# Covering the helical face and C-terminal end of a TipAS domain

Which surface does the binder cover? The target is the TipAS antibiotic-recognition domain-containing protein from Mycolicibacterium, and the sequence shown may be one domain of it. The binder lies across a largely helical face, rich in methionine, leucine and tyrosine, bordered by two loops and the chain's C-terminal end. Structures and outcomes alike are computed, not measured: they are plausible forecasts from a structural model, and none has been verified.

Target sequence: MLESSDANPGVPTVNASEAITLYLEHYPGRNDAEFLARYGADHTPAAEQLVRELLAEAMTVQPDWTRMSLNDAGDHVQSVMHERHPELSAEALASIGNYYTYLMR

Starting binder, a minibinder of 83 residues: MSEEEIVRELIEELKEVFKENAEGNIELEAFGRSTIKQMKERLEKILKLPPEERREALAKFRAYLESRKVYLRELFEEMRENQ

Modelled complex:
């Protein structure tokens, strides 16, 4: 049937784990060309917004710095983000942790 | 100027670093707000310490803040050059 496979060819579901991992692949460098190639001009803005909102959320997590090293804090952020967003893959969570620890060093 | 006042001034200087470099980027703005909140909270915890512990903690925190300011300026400069 014509509608089952092609009904929404221009509106792919953005996978948050894939988007985060790709966005941060060369962090602190940018990955704009590969990100644009993956999502296209039509969907890149939404994918970027999704990633940036999740990264902003990760930066609001407040580790107990009296008890945690930088690496402990990165693990804590990953655990909190996993609890809040159980769909995030281990790879995406590791990318978030690296992002967090790089900025907080 | 007291050590506490110097530390408070350094926190305000960090706030200005974020204001100058993170405006318009929601992830970096969140990073800045979180950083400033953490620094103020750490100062408040330090100020609750016994006097002998407080003096040493303030000195270490001041050194940390000065190092943090340098790091963030270098980080933001690197981000601009790699855009």
């Amino acid at each position: 049937m014509l509608e089952s496979s092609d009904a929404n060819p221009g509106v792919p579901t953005v996978n948050a784990s894939e988007a985060i991992t790709l966005y941060l692949e060369h962090y602190p460098g940018r990955n704009d060309a590969e990100f644009l190639a993956r999502y296209g001009a039509d969907h890149t803005p939404a994918a970027e917004q999704l990633v940036r909102e999740l990264l902003a959320e990760a930066m609001t997590v407040q580790p107990d710095w009296t008890r945690m090293s930088l690496n402990d804090a990165g693990d804590h952020v990953q655990s909190v983000m996993h609890e809040r967003h159980p769909e995030l893959s281990a790879e995406a969570l590791a990318s978030i942790g690296n992002y967090y620890t790089y900025l907080m060093r | 100027m007291s050590e506490e006042e110097i530390v408070r001034e350094l926190i305000e200087e960090l706030k200005e670093v974020f204001k100058e470099n993170a405006e318009g980027n929601i992830e970096l703005e969140a990073f800045g707000r979180s950083t400033i909140k953490q620094m103020k909270e750490r100062l408040e915890k330090i100020l609750k310490l016994p006097p002998e512990e407080r003096r040493e903690a303030l000195a270490k925190f001041r050194a940390y803040l000065e190092s943090r300011k340098v790091y963030l300026r270098e980080l933001f400069e690197e981000m601009r050059e790699n855009q």

On the target, one helical stretch runs from Arg52 to Thr60 and another from Tyr99 to Met104, with Tyr23 nearby. Loop residues Pro28 to Arg30 and Gln62 to Thr66 flank them, and Arg105 follows the second stretch. The binder meets this surface with its helices 2 and 3. Each variant below is compared with the template, the best design so far; a variant that scores above it becomes the new template.

## Binder helix 2 over the target's first helical stretch

What happens with Gln38→Trp + Arg68→Met + Met79→Val?

Prediction: This variant scores far below the template, which stays. In the template, binder Gln38 on helix 2 touches target Gln62 and Trp65 and hydrogen-bonds to Trp65. On helix 3, Arg68 hydrogen-bonds to the backbone of target Leu103, Met104 and Arg105, while Met79 lies at the edge. The model finds no dependable placement for the variant, so its new contacts can't be read. One likely factor is that methionine at 68 cannot supply arginine's hydrogen bonds.

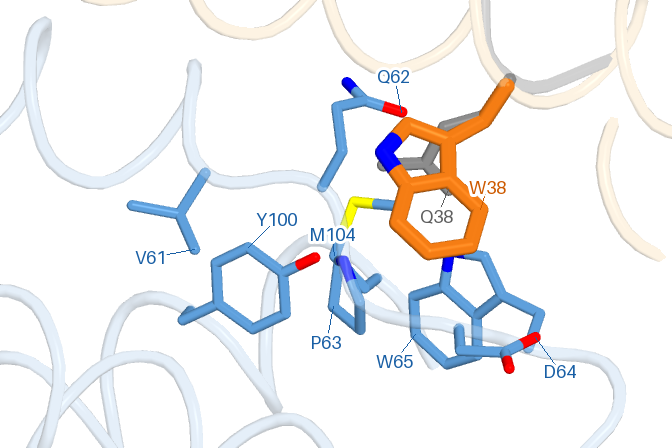
Binder Gln38→Trp laid onto the template's pose, with the old side chain gray, the new one orange and target residues Gln62, Trp65 and Met104 among those in blue. Dashes in these pictures mark polar contacts in a single prediction; the description keeps to bonds found in a majority of the models.

What do Glu27→Tyr + Lys37→Met + Glu78→Asp do together?

Prediction: They are expected to weaken binding greatly, and the template is kept. Binder Glu27, on helix 2, hydrogen-bonds to target Tyr23 and rests against Leu55. Lys37 makes only slight contact with Gln62, and Glu78 on helix 3 does little more at Pro28 and Tyr102. The variant's pose is too uncertain to show what replaces these contacts. Tyrosine at 27 is bulkier than glutamate and has no negative charge, which may suit this spot poorly.

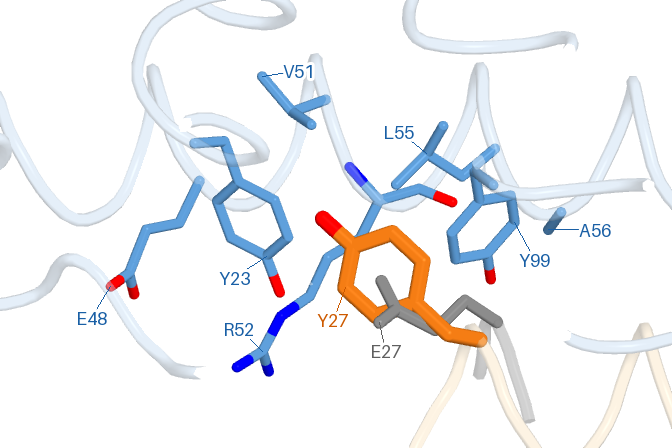
Binder Glu27→Tyr laid onto the template's pose, near target residues Tyr23, Arg52, Leu55 and Ala56.

Can the helix 2 contact with Ala56 take a larger side chain, in Ala30→Leu + Lys37→Met?

Prediction: The variant scores far below the template, so neither substitution is carried forward. Binder Ala30 sits directly against target Ala56, and Lys37 only grazes Gln62. No trustworthy arrangement emerges for the variant. Leucine is nonpolar like alanine but larger, so crowding is a reasonable suspicion.

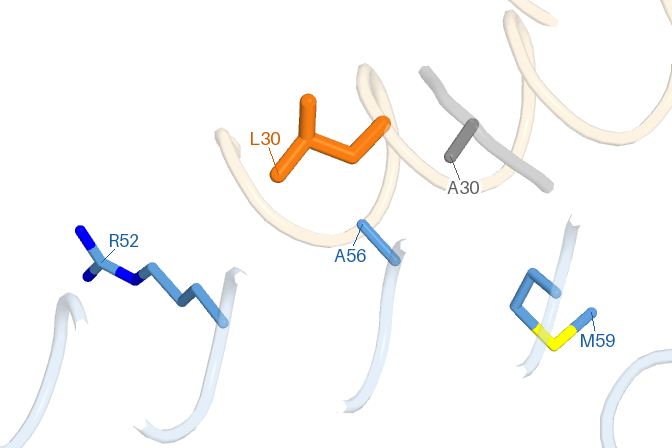
Binder Ala30→Leu beside target residues Arg52, Ala56 and Met59.

## From Met59 across to the Tyr102–Arg105 end

How does the interface respond to Phe31→Ala + Leu72→Phe?

Prediction: This pair is predicted to weaken binding, and the template stands. Binder Phe31, on helix 2, lies against target Met59, Leu103 and Met104; alanine keeps only Met59. Position 72, on helix 3, has marginal contact with Leu103 either way. Elsewhere, Ile26 gains Ala56, Ser34 gains Met104, and Gln38 exchanges its hydrogen bond to Trp65 for one to the backbone of Met104. Arg68 loses its packing on Met104, and Tyr71 its hydrogen bond to the backbone of Tyr102. The lost nonpolar bulk at 31 probably contributes.

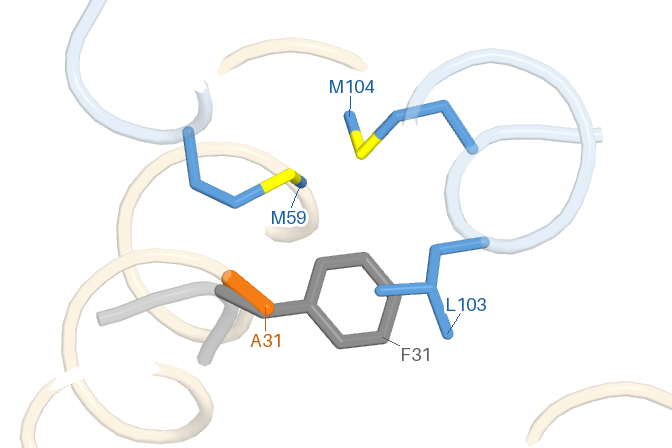
Binder Phe31→Ala facing target residues Met59, Leu103 and Met104.

What follows from Ala30→Arg + Tyr71→His + Met79→Ala?

Prediction: The variant falls far below the template, which remains in place. Binder Ala30 rests on target Ala56. Tyr71, on helix 3, hydrogen-bonds to the backbone of Tyr102 and lies against Arg105, and Met79 lightly meets Tyr27 and Leu103. The variant's own contacts can't be stated with confidence. A long, charged arginine where a small nonpolar residue faces alanine is one plausible problem, though the three substitutions aren't separated.

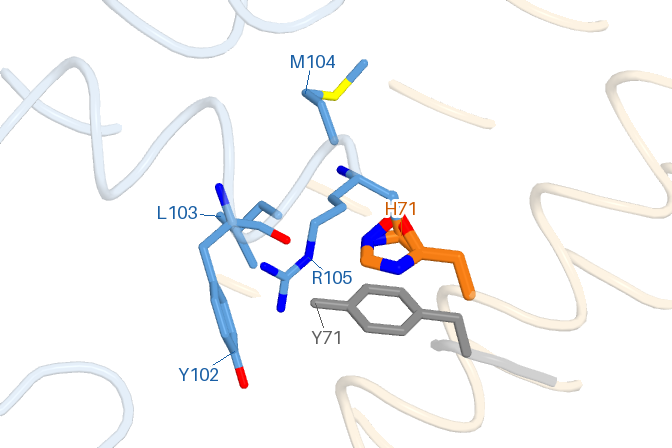
Binder Tyr71→His near target residues Tyr102, Leu103, Met104 and Arg105.

What if polarity changes at three contact positions, in Gln38→Glu + Arg68→Ala + Leu75→His?

Prediction: Binding is predicted to weaken greatly, and the template is unchanged. Binder Gln38 touches target Gln62 and Trp65, Arg68 hydrogen-bonds to the backbone of Leu103, Met104 and Arg105, and Leu75 packs against Tyr102 and Leu103. The model gives no reliable view of the replacements. Alanine at 68 has no polar group with which to keep arginine's hydrogen bonds, which may be part of the cost.

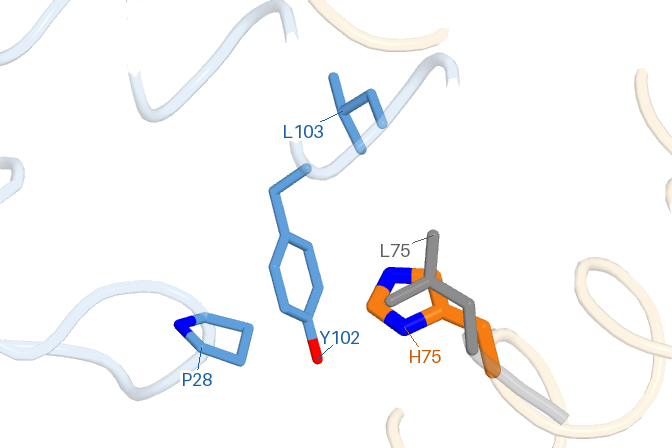
Binder Leu75→His laid onto the template's pose, near target residues Pro28, Tyr102 and Leu103.

## The end of helix 3 beside the Pro28–Arg30 loop

Where does Phe61→Leu + Leu75→Ile + Asn82→Gln lead?

Prediction: This variant scores far above the template and becomes the new one. Position 61, on helix 3, has no steady target contact before or after. Isoleucine at 75 keeps leucine's contacts with target Tyr102 and Leu103. The visible change is at 82, near the end of the helix: asparagine only brushes Arg30, whereas glutamine packs against Gly29 and hydrogen-bonds to its backbone. Binder Glu78 and Met79 also settle against Pro28. Glutamine's extra length may help it reach the loop, but the three substitutions are not tested apart.

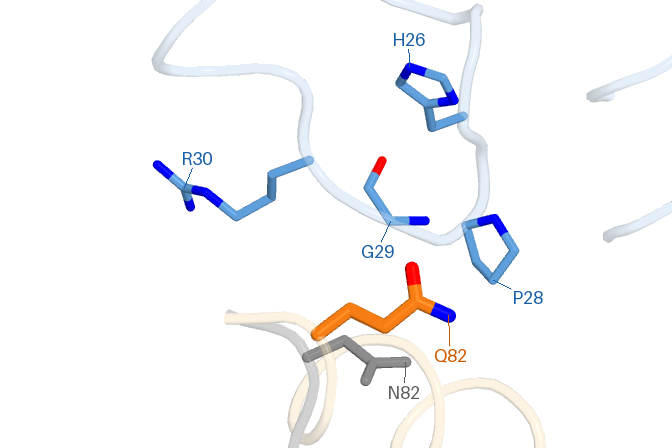
Binder Asn82→Gln beside target residues His26, Pro28, Gly29 and Arg30.

On this new template, what do Glu27→Asn + Ser34→Val + Leu72→Lys do?

Prediction: They put the variant far below the template, and none is kept. Binder Glu27 now has a salt bridge with target Arg52 as well as its hydrogen bond to Tyr23, and packs on Arg52, Leu55 and Ala56. Ser34, further along helix 2, hydrogen-bonds to the backbone of Met59; Leu72 barely meets Leu103. The variant has no well-defined pose to compare. Asparagine is uncharged and cannot form the salt bridge with Arg52, a likely part of the loss.

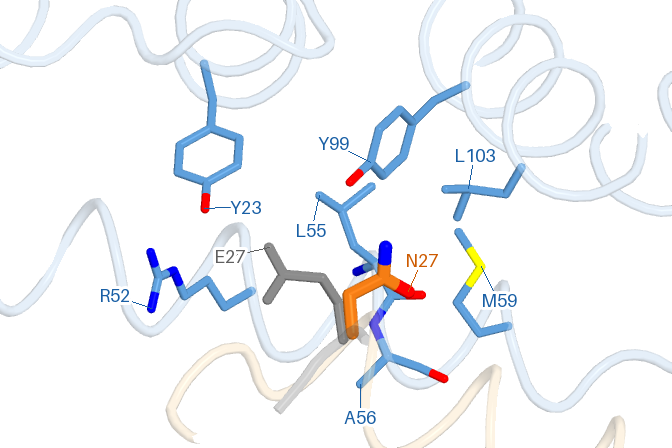
Binder Glu27→Asn laid onto the template's pose, among target residues Tyr23, Arg52, Leu55 and Ala56.

Does the interface notice Phe31→Leu + Glu78→Met?

Prediction: Hardly: the variant scores about level with the template, which is retained. Leucine at binder position 31 still packs on target Met59 and Leu103 but gives up Met104. Methionine at 78 stays against Pro28 but drops glutamate's hydrogen bond to Tyr102. Binder Ile26, meanwhile, gains contact with Ala56. Leucine remains a sizeable nonpolar residue, which may be why the exchange at 31 is tolerated in this pairing.

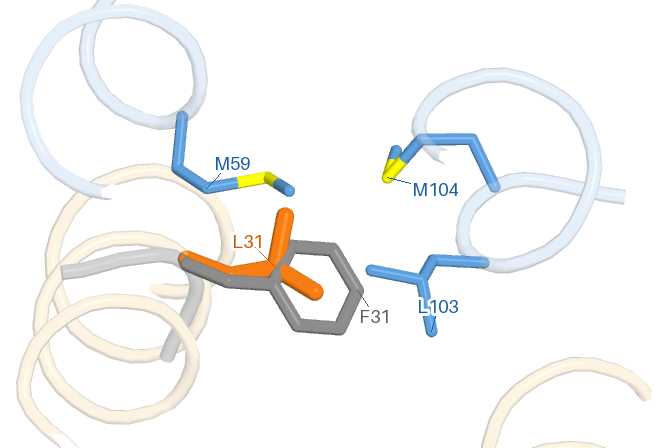
Binder Phe31→Leu against target residues Met59, Leu103 and Met104.

What changes with Gly24→Ala + Gln38→Met + Gln82→Lys?

Prediction: The variant is predicted to weaken binding, so the template stays. Binder Gly24, in the loop before helix 2, has a faint contact with target Arg52, and alanine has none that lasts. Methionine at 38 keeps Trp65 and adds Met104. At 82, glutamine's packing and side-chain hydrogen bond at Gly29 give way to packing on Arg30 and a hydrogen bond to Arg30 from the binder's own backbone. Lysine and Arg30 are both positively charged, so repulsion may offset the new contact.

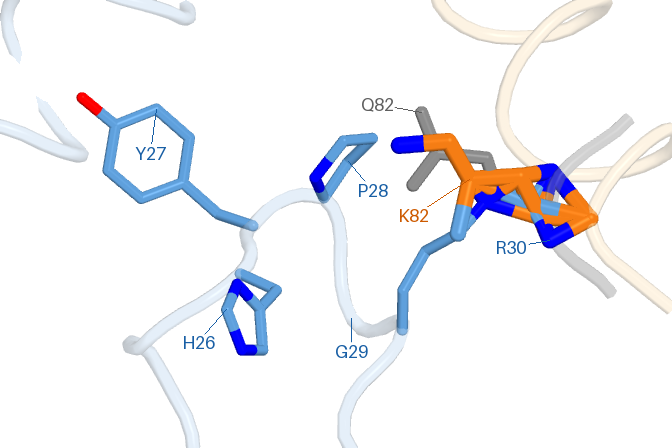
Binder Gln82→Lys beside target residues Pro28, Gly29 and Arg30.

What is the effect of Gly24→Trp + Arg68→Phe + Gln83→Ala?

Prediction: This variant scores far below the template, and all three substitutions are dropped. Binder Gly24 and Gln83, both in loops, make only faint contact with target Arg52 and Arg30. Arg68 does much more, packing on Met104 and hydrogen-bonding to the backbone of Leu103, Met104 and Arg105. What the new side chains touch remains unclear. Phenylalanine could offer nonpolar contact but cannot make those hydrogen bonds, which probably counts against it.

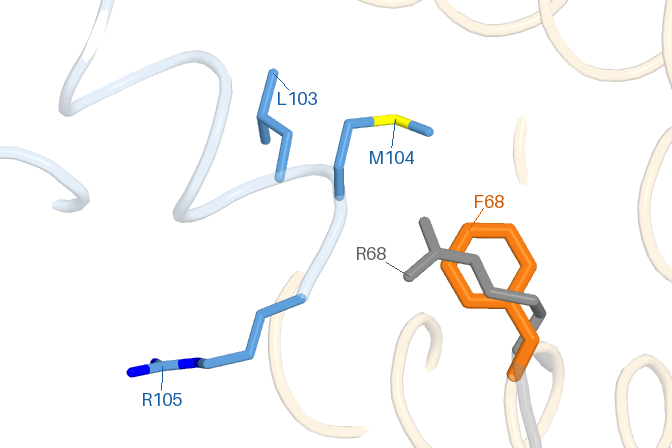
Binder Arg68→Phe laid onto the template's pose, with target residues Leu103, Met104 and Arg105.

Can a larger aromatic ring serve near Arg105, in Tyr71→Trp + Gln82→Thr?

Prediction: A large weakening is expected, and the template holds. Binder Tyr71 hydrogen-bonds to target Arg105 and to the backbone of Tyr102, and packs on Arg105; tryptophan keeps only the packing. Threonine at 82 retains the hydrogen bond to the backbone of Gly29 but loses the packing there. The lost polar contacts at 71 are the clearest difference, although the pair is not separated.

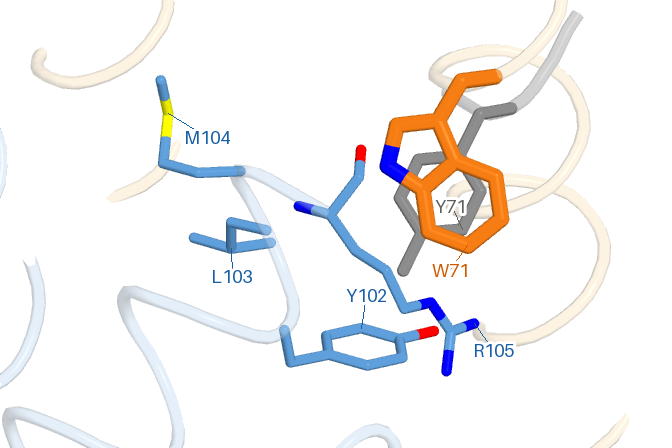
Binder Tyr71→Trp near target residues Tyr102, Leu103, Met104 and Arg105.

## Helix 2 again, from Tyr23 to Gln62

Does the improved template change the outlook for Ala30→Leu + Lys37→Met?

Prediction: No: the variant again scores far below its template, which is kept. This time the contacts can be read. Leucine at binder position 30 holds target Ala56 and adds Thr60, while position 37 has the same slight touch on Gln62. Ile26 trades Glu53 for Ala56. Glu27 loses its hydrogen bond to Tyr23, and Ser34 loses its own to the backbone of Met59. The larger leucine may disturb its neighbours, so that its added contact comes at a price.

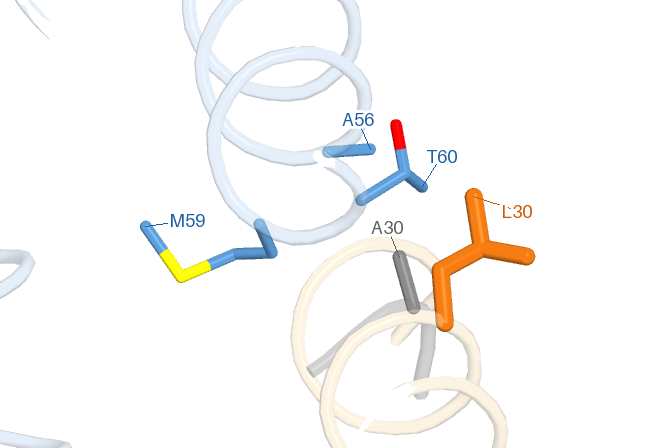
Binder Ala30→Leu with target residues Ala56, Met59 and Thr60.

What do Glu27→Pro + Ser34→Arg + Arg68→Ala do?

Prediction: They are predicted to weaken binding greatly, leaving the template as it was. Three polar anchors are replaced at once: binder Glu27 with target Tyr23 and Arg52, Ser34 with the backbone of Met59, and Arg68 with the backbone of Leu103, Met104 and Arg105. No firm pose shows what takes their place. Proline fits poorly inside a helix, so helix 2 itself may suffer.

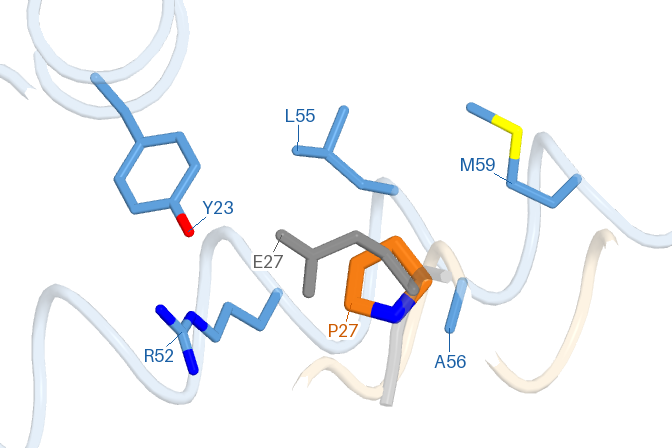
Binder Glu27→Pro laid onto the template's pose, near target residues Tyr23, Arg52, Leu55 and Ala56.

Is there room for more aromatic surface, in Phe31→Trp + Lys37→Arg?

Prediction: The variant scores below the template and is not adopted. Tryptophan at binder position 31 touches the same target residues as phenylalanine: Met59, Leu103 and Met104. Arginine at 37 even improves on lysine's slight touch, packing on Gln62 and hydrogen-bonding to it. The one listed loss is Leu28's contact with Leu103. These contacts don't fully explain the result; tryptophan's greater bulk may be a factor.

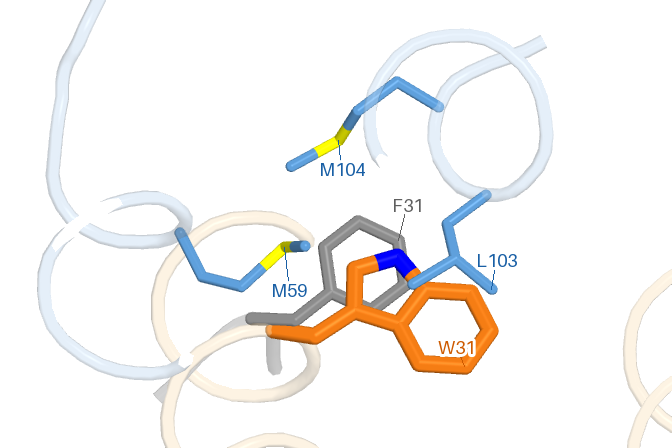
Binder Phe31→Trp against target residues Met59, Leu103 and Met104.

How do Ala30→Leu + Leu72→Gly + Glu78→Asp fare?

Prediction: Far below the template, which carries on unchanged. Binder Ala30 lies on target Ala56, Leu72 just meets Leu103, and Glu78 packs on Pro28 and hydrogen-bonds to Tyr102. The variant's arrangement is too uncertain to compare with these. Leucine's extra size at 30 is again a possible cause, but glycine and aspartate arrive with it and their shares are unknown.

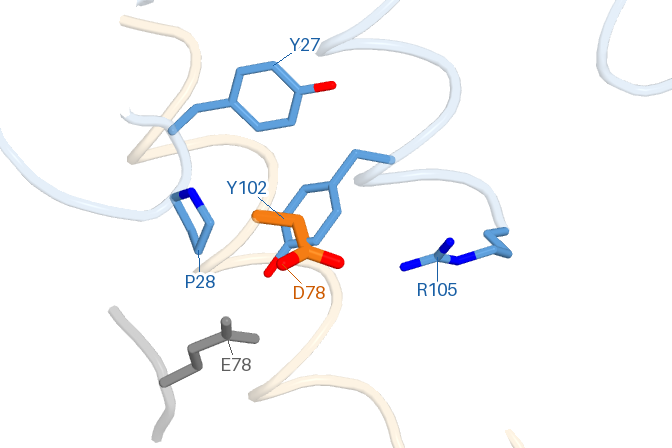
Binder Glu78→Asp laid onto the template's pose, near target residues Pro28, Tyr102 and Arg105.

## Both helices around Leu103 to Arg105

What does Phe31→Leu + Tyr71→His + Met79→Ile bring?

Prediction: The variant is predicted to strengthen binding and becomes the new template. Leucine at binder position 31 keeps target Met59, Leu103 and Met104. Histidine at 71 stays packed on Arg105 and hydrogen-bonds to its backbone, in place of tyrosine's bonds to Arg105 and to the backbone of Tyr102. Isoleucine at 79 has only light contact with Pro28, Tyr102 and Leu103. Elsewhere, Gln38 gains a hydrogen bond to the backbone of Pro63, Ile75 reaches Arg105, and Glu78 forms a salt bridge with Arg105 while leaving Pro28. Glu27 loses its bond to Tyr23, and Gln82 its bond to the backbone of Gly29. The new pairing of opposite charges at Arg105 may outweigh these losses, but no single substitution can take the credit.

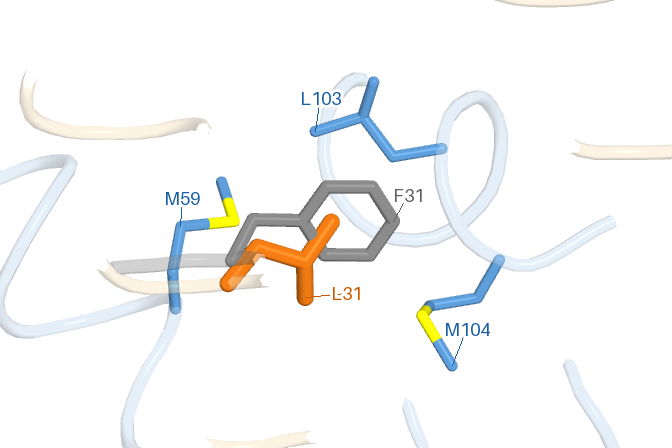
Binder Phe31→Leu facing target residues Met59, Leu103 and Met104.

What becomes of the charged contacts under Gly24→Arg + Glu27→Met + Glu78→Gln?

Prediction: The variant scores far below the template, which is kept. Binder Glu27 has a salt bridge with target Arg52 and packs on Leu55 and Ala56; methionine keeps only Leu55. Glutamine at 78 retains the hydrogen bond to Tyr102 but not the salt bridge with Arg105. Arginine at 24 finds no steady partner. Ile26 also leaves Glu53, and hydrogen bonds from Gln38 to the backbone of Pro63 and from His71 to that of Arg105 disappear. Losing two negative charges that face target arginines is a likely reason.

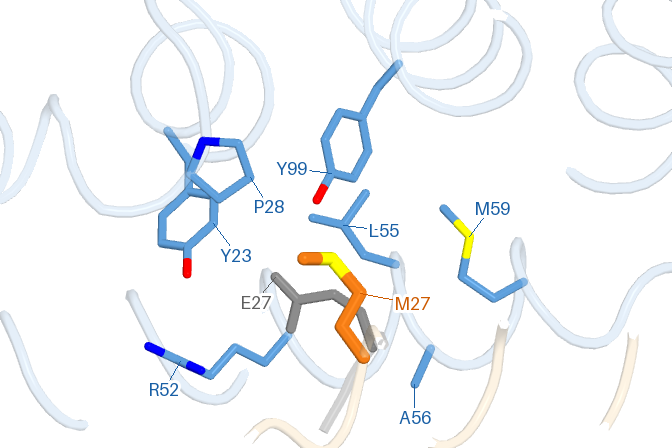
Binder Glu27→Met among target residues Tyr23, Arg52, Leu55 and Ala56.

Can smaller side chains do the work in Gln38→Ala + Arg68→His?

Prediction: Yes, by this forecast: the variant scores above the template and replaces it. Alanine at binder position 38 still touches target Gln62 but gives up the hydrogen bond to the backbone of Pro63. Histidine at 68 keeps its packing on Met104 and its hydrogen bond to the backbone of Arg105, losing the one at Leu103. Leu31 gains Tyr100, Thr35 gains Met104 and Met39 gains Trp65. Against that, His71 loses its bond to the backbone of Arg105, Ile75 its contact with Arg105, and Glu78 its bond to Tyr102. The added contacts around the nonpolar surface may tip the balance, though the two substitutions are not separated.

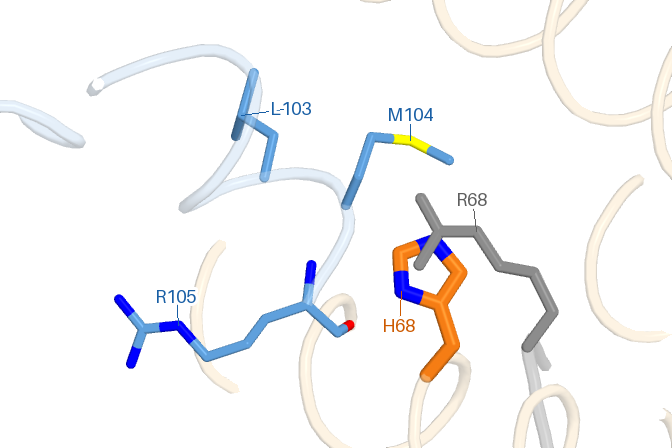
Binder Arg68→His with target residues Leu103, Met104 and Arg105.

## The whole interface and what it asks for

Which design stands at the end? It is this last variant, which is predicted to bind far better than the starting design.

Final binder sequence: MSEEEIVRELIEELKEVFKENAEGNIELEALGRSTIKAMKERLEKILKLPPEERREALAKLRAYLESHKVHLREIFEEIREQQ

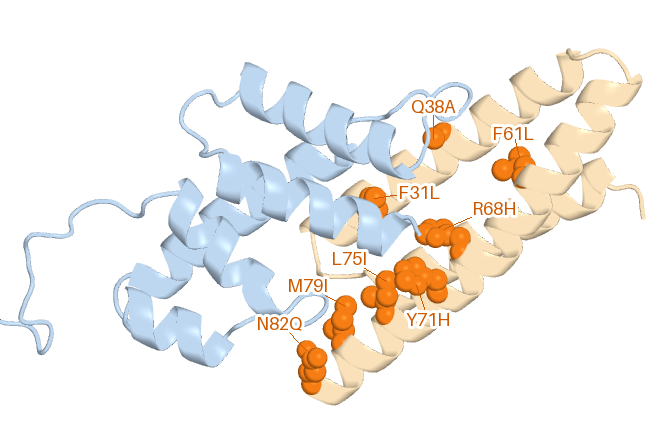
The whole final complex, with the target pale blue, the binder pale orange and the side chains that differ from the start shown as orange spheres.

What does this target want from a binder? The predictions favor two helices that combine compact nonpolar contacts with a few well-placed polar ones. On helix 2, position 27 favors glutamate, whose negative charge faces target Arg52; tyrosine, asparagine, proline and methionine all appear only in variants far below their templates. Position 30 favors alanine against Ala56, since every variant with leucine or arginine there falls far short. Position 31 wants a mid-sized nonpolar side chain for Met59, Leu103 and Met104: leucine serves well, while alanine and tryptophan appear in weaker variants. Serine at 34 is worth keeping for its hydrogen bond to the backbone of Met59. At 38, alanine is in the best design, while tryptophan, glutamate and methionine occur only in weaker ones.

On helix 3, position 68 needs a side chain that can hydrogen-bond to the target's C-terminal backbone. Histidine and arginine can; methionine, alanine and phenylalanine cannot, and they appear only in variants far below their templates. Position 71 accepts tyrosine or histidine, but tryptophan looks unfavorable. Position 75 suits isoleucine or leucine against Tyr102 and Leu103. Glutamate at 78 is the safer choice near Pro28 and Arg105, although methionine there once came out level. Glutamine at 82 arrived with a large predicted gain, yet it has no listed contact in the final complex, so its lasting value is uncertain.

What should be avoided? The predictions advise against bulk over Ala56, loss of the negative charge facing Arg52, and purely nonpolar side chains at 68. Most substitutions were tested in company, so these lessons are strongest where several variants agree, as at 27, 30 and 68, and more tentative elsewhere.